Engineer: This site on super-infection exclusion protein B, from Gammaproteobacteria, mixes greasy side chains with glutamates and small hydroxyl groups. An antibody Fv has to cover the greasy parts without stranding polar groups away from water.

The target is: IKMQNDKVRSVIQNLTEEQSMVLCAALNEGRKYVVTSKQFPYISELIELGVLNKTFSRWNGKHILFPIEDIYWTELVASYDPYNIEIKPRPRSK

The starting Fv is: VH: EVQLQQSGTVLARPGASVKMSCEASGYISNSHFMHWLKKRPGQGLEWIGTILPFLSVTSYNQRFKGKAKLTAVTSTSTAYMELSSLTNEDSAVYYCTRAEPARGKGDYIAYWGQGTTLTVSS VL: DIQMTQTTSSLSASLGDRVTISCRASQDISSRLTWYQQKPDGTVKLLIYYASNLQSGVPSRFSGSGSGTDYSLTISNLEQEDVANYFCQQSKRRPLTFGGGTKLEIK

Analyst: Every structure and binding effect we discuss is computed, not measured. Numbering runs sequentially along each chain, and the binder's residues are marked heavy or light. Each design is compared with the template, meaning the best design so far.

Engineer: Can I order heavy S31E without worrying about losing binding?

Analyst: No, predicted binding drops. The serine in CDR-H1 rests against target F40. Glutamate keeps that contact and adds a hydrogen bond to target S37, so the contacts alone don't explain the loss.

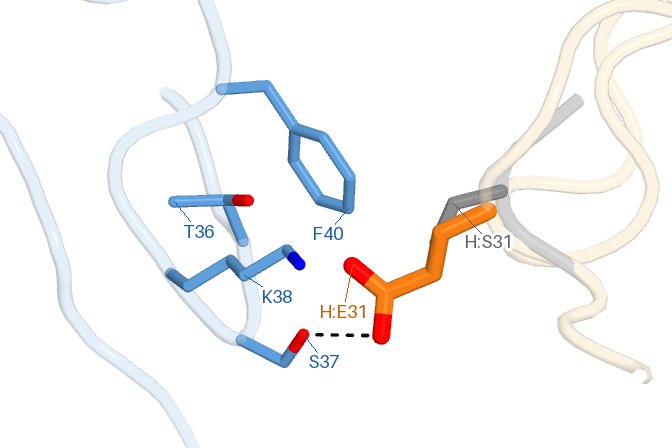
Heavy S31E, with the old side chain gray, the new one orange, and target T36, S37, K38 and F40 blue. Only one of the repeated predictions is pictured each time, with dashes for its possible hydrogen bonds; the discussion ignores those that don't recur across predictions.

Engineer: Does the Fv bind the target better with heavy D107N?

Analyst: No, it is predicted to be far worse. This CDR-H3 aspartate hydrogen-bonds to target Y42 and, despite the like charge, lies against target E18 and makes a backbone hydrogen bond with it. Asparagine would remove the repulsion, but the variant can't be placed reliably, so the cause is unclear.

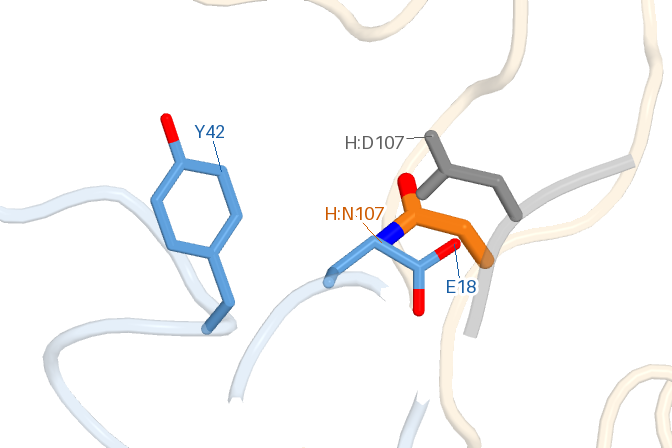
Heavy D107N with target E18 and Y42.

Engineer: Does the light K92R variant hold on to the target more tightly?

Analyst: Seemingly not; its modelled grip stays similar. The CDR-L3 lysine only grazes target E17, and arginine grazes target N14 as well. A salt bridge from light R32 to target E18 disappears, with no evident net cost.

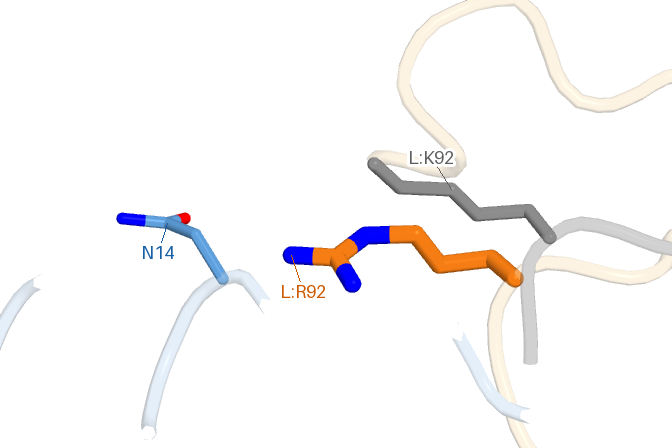
Light K92R with target N14.

Engineer: Can I order heavy F33S and expect to keep binding?

Analyst: No, predicted binding falls sharply. The CDR-H1 ring packs against target E18, M21 and Y42, whereas serine offers just a hydrogen bond to E18. The pose shifts, and new packing by heavy L52 and L55 apparently fails to make up for the ring and for contacts lost at heavy S31 and F54.

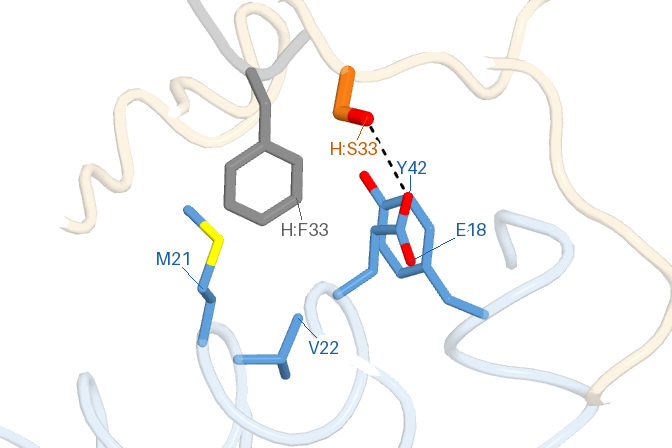
Heavy F33S with target E18, M21, V22 and Y42.

Engineer: Is binding better with light R94Y?

Analyst: Yes, it is predicted to be better, and this becomes the template. The CDR-L3 arginine forms a salt bridge with target E17 and lies against E17 and M21. Tyrosine keeps that packing and trades the bridge for a backbone hydrogen bond with E17, while heavy K65 loses its bond to the backbone of target Y83. An aromatic ring may cover this partly greasy spot better than a flexible, charged chain.

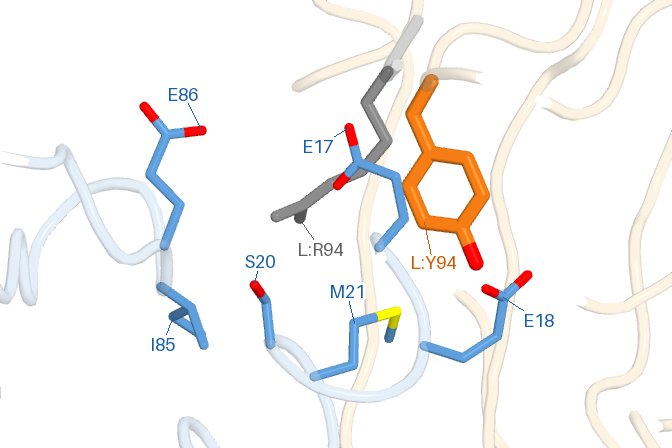
Light R94Y with target E17, E18, M21 and I85.

Engineer: Does the heavy F54H variant hold on more tightly?

Analyst: Seemingly not; the computed grip is about the same. The CDR-H2 phenylalanine touches target T36, S37 and H63. Histidine hydrogen-bonds to T36 and S37, including the S37 backbone, and reaches target K38 and F40. Those gains may be offset by losing the H63 contact and the one between heavy L55 and target A25.

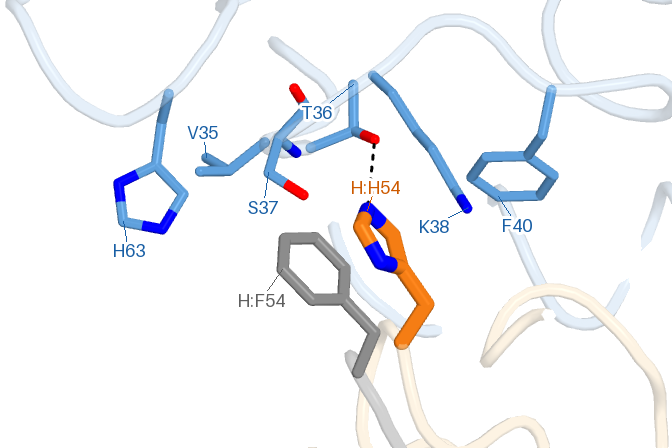
Heavy F54H with target T36, S37, K38, F40 and H63.

Engineer: Can I order heavy V57D without risking binding?

Analyst: No, binding is expected to drop steeply. This CDR-H2 valine sits on target M21 and A25. The variant has no dependable pose, but forcing a carboxylate against two nonpolar side chains plausibly strips it of water and gives it no partner in return.

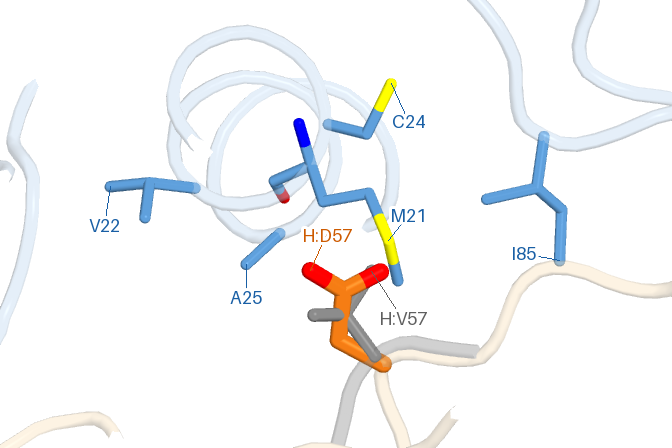
Heavy V57D laid onto the earlier design's pose, with target M21, V22, C24, A25 and I85.

Engineer: Does the Fv bind better with light Y94I?

Analyst: No, the prediction is worse. Isoleucine still meets target E17 but lacks the tyrosine's backbone hydrogen bond and its contact with target M21. Heavy L55 also leaves target V22 and A25 for T36. Being hydrophobic seems insufficient here, and reach and shape probably matter.

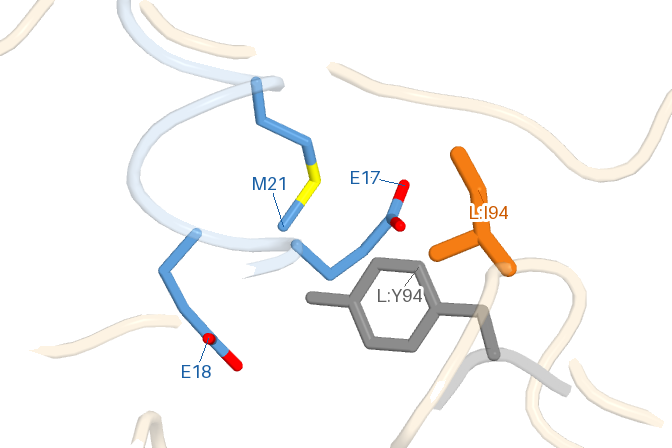
Light Y94I with target E17, E18 and M21.

Engineer: Does the heavy D107H variant grip the target more tightly?

Analyst: Seemingly not; its modelled grip loosens. In the template, aspartate packs against target E18 and Y42 and hydrogen-bonds to Y42. Histidine retains only the E18 contact, suggesting that the link to Y42 outweighs relief from the like charge.

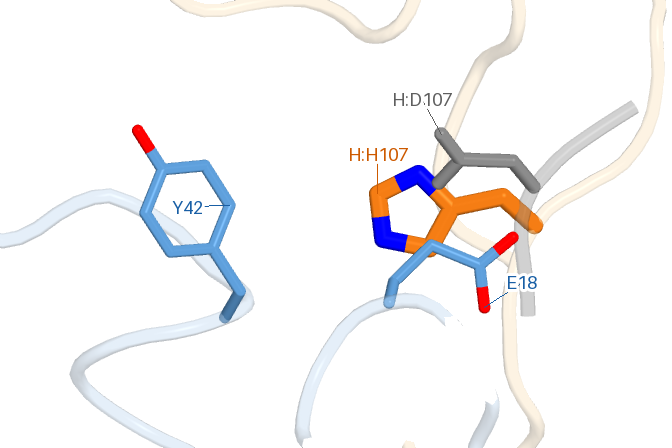
Heavy D107H with target E18 and Y42.

Engineer: Can I order heavy F33G without worrying about binding?

Analyst: No, a large loss is predicted. Where the ring spans target E18, M21 and Y42, glycine hardly reaches Y42. The pose moves, heavy L52 picks up M21 and Y42, and heavy P101 loses target P41. As with serine, the missing bulk seems to unseat the interface.

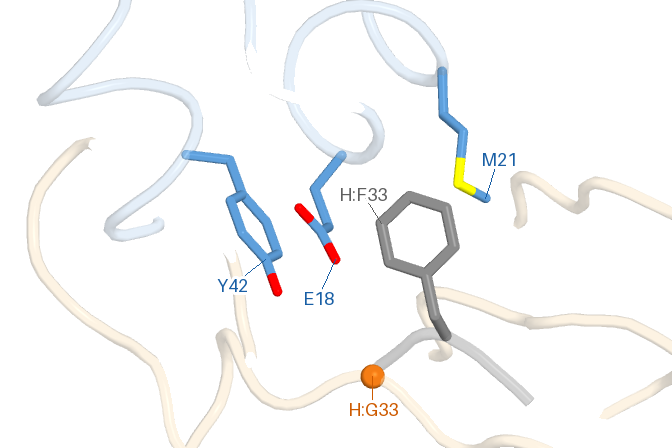
Heavy F33G with target E18, M21 and Y42.

Engineer: Is the target bound better with heavy T50N?

Analyst: No, computed binding is worse. Both side chains touch target M21 from CDR-H2. Elsewhere, heavy L55 loses target A25 and heavy F54 gains target F40. The more polar amide may suit methionine less well than threonine with its methyl group, though the contacts don't settle it.

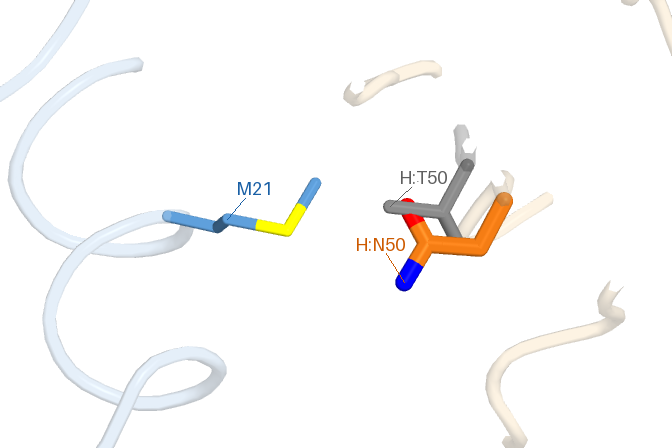
Heavy T50N with target M21.

Engineer: Does the light K92N variant hold on more tightly?

Analyst: Seemingly not; its predicted grip stays similar. Asparagine, like lysine, merely brushes target E17, which fits a position on the rim. Heavy F54 gains contact with target F40, to no clear effect.

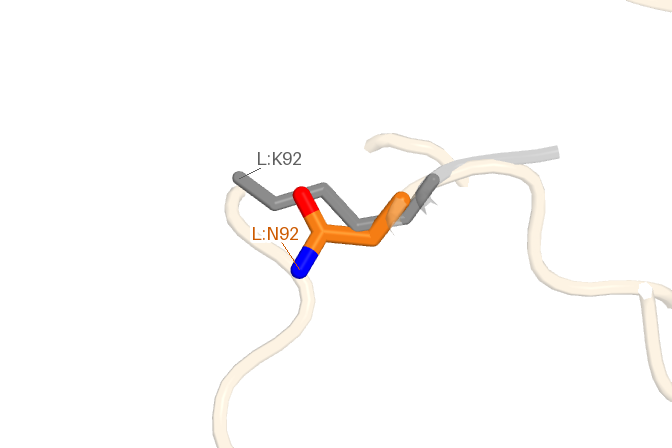
Light K92N, with no target residue close enough to be drawn.

Engineer: Can I order heavy D107Y without losing binding?

Analyst: No, predicted binding drops a long way. Tyrosine touches target E18 but gives up the aspartate's packing and hydrogen bond with target Y42. Heavy F33 loses Y42 too, so the larger ring may be disturbing its neighbours.

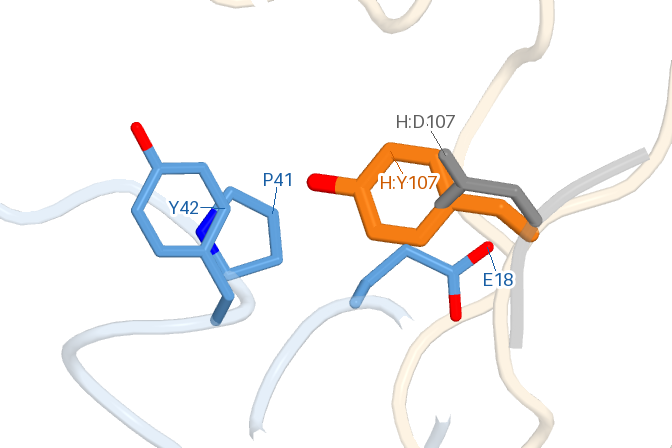
Heavy D107Y with target E18, P41 and Y42.

Engineer: Does the Fv bind better with heavy F54E?

Analyst: Yes, it is predicted to, and the substitution joins light Y94 in the template. The ring's packing on target T36, S37 and H63 gives way to hydrogen bonds with T36, S37 and the S37 backbone, plus contact with target F40. Histidine bonds to the same partners without a gain, so the advantage may lie in how well a carboxylate accepts bonds from hydroxyls and a backbone amide.

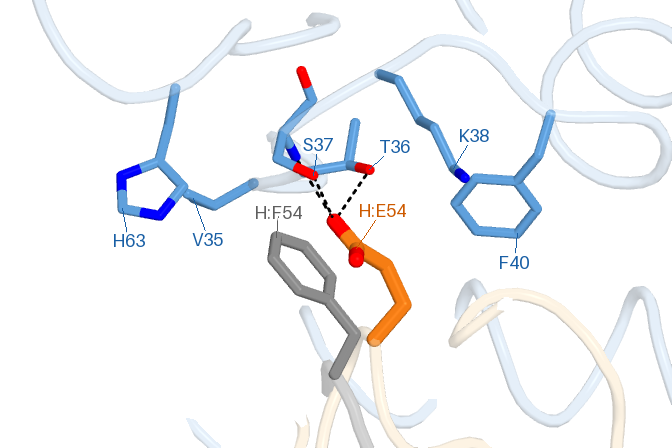
Heavy F54E with target T36, S37, F40 and H63.

Engineer: Does the heavy G104D variant hold the target more tightly?

Analyst: Seemingly not; the modelled hold is about the same. The CDR-H3 glycine makes a backbone hydrogen bond with target E45, while aspartate finds no lasting contact. That bond appears dispensable.

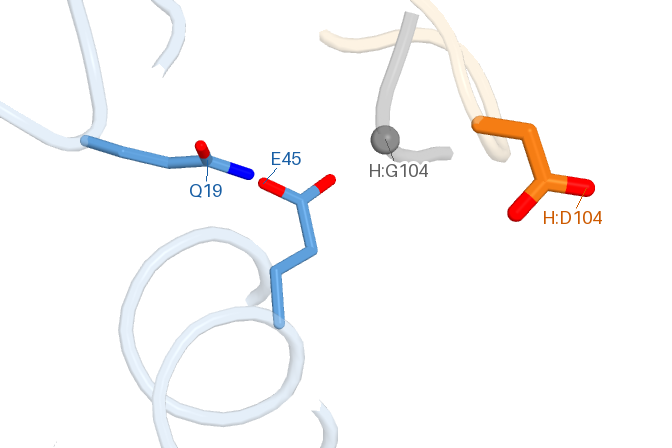
Heavy G104D with target Q19 and E45.

Engineer: Can I order heavy K105N without worrying about losing binding?

Analyst: Yes, binding is expected to hold steady, though the template stays as it is. This CDR-H3 lysine only skims target T16, and asparagine makes no persistent contact, so there seems little to lose.

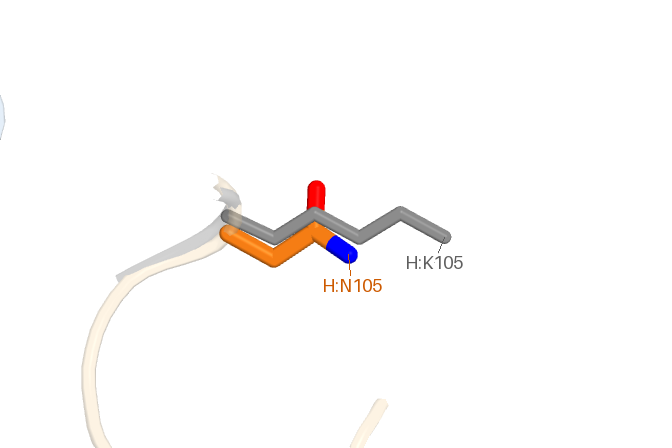
Heavy K105N, with no target residue close enough to be drawn.

Engineer: Is binding better with heavy P101L?

Analyst: No, it is predicted to be about the same. Leucine keeps the CDR-H3 proline's contacts with target P41 and Y42 and adds E45. Salt bridges also form from heavy R103 to target E48 and from light R32 to target E18. The contacts don't explain why this brings no gain, and proline stays.

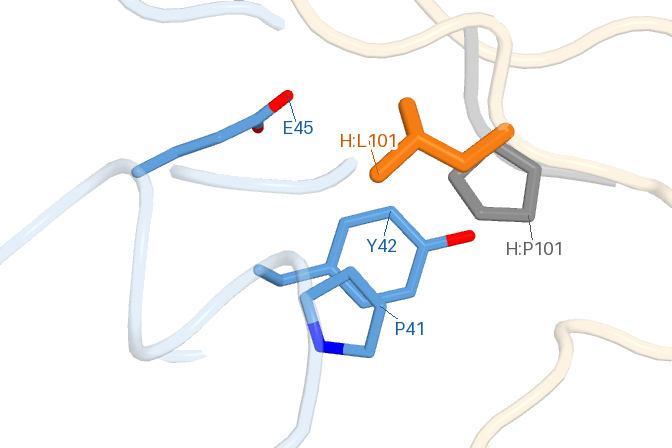
Heavy P101L with target P41, Y42 and E45.

Engineer: Which design is best overall?

Analyst: The one carrying heavy F54E/light R94Y. It is predicted to bind far better than the starting Fv, and its interface is modelled with confidence.

Its sequence is: VH: EVQLQQSGTVLARPGASVKMSCEASGYISNSHFMHWLKKRPGQGLEWIGTILPELSVTSYNQRFKGKAKLTAVTSTSTAYMELSSLTNEDSAVYYCTRAEPARGKGDYIAYWGQGTTLTVSS VL: DIQMTQTTSSLSASLGDRVTISCRASQDISSRLTWYQQKPDGTVKLLIYYASNLQSGVPSRFSGSGSGTDYSLTISNLEQEDVANYFCQQSKRYPLTFGGGTKLEIK

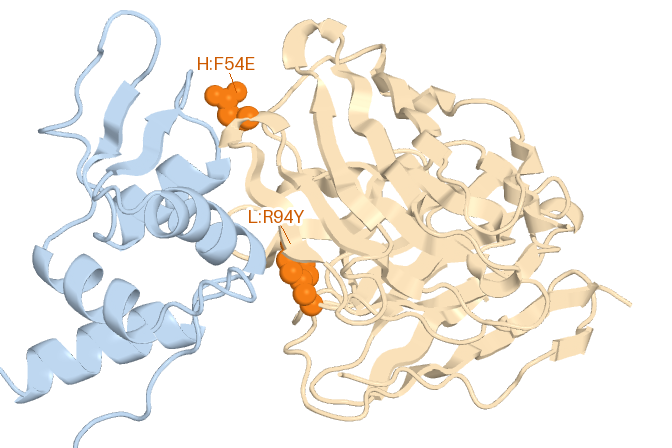
The whole final complex, with the target pale blue, the binder pale orange, and heavy E54 and light Y94 as orange spheres.

Engineer: So what does this target want from a binder?

Analyst: The predictions favor a largely nonpolar core with well-placed polar partners around it. Heavy F33 supplies a bulky ring across target E18, M21 and Y42. Heavy T50 and V57 help cover M21, and heavy L55, never itself substituted, lies across target V22, A25 and F40. At light 94, tyrosine spans target E17 and M21 and fares better than arginine or isoleucine.

They also favor two carboxylates: heavy E54 for target T36 and S37, and heavy D107 for target Y42. The latter looks misplaced beside target E18, yet asparagine, histidine and tyrosine all lower predicted binding.

Avoid shrinking heavy F33, replacing heavy D107, putting asparagine at heavy 50, or adding an acid at heavy 57 or 31. Light 92 and heavy 101, 104 and 105 tolerate the substitutions tried without any predicted gain, even where new contacts appear.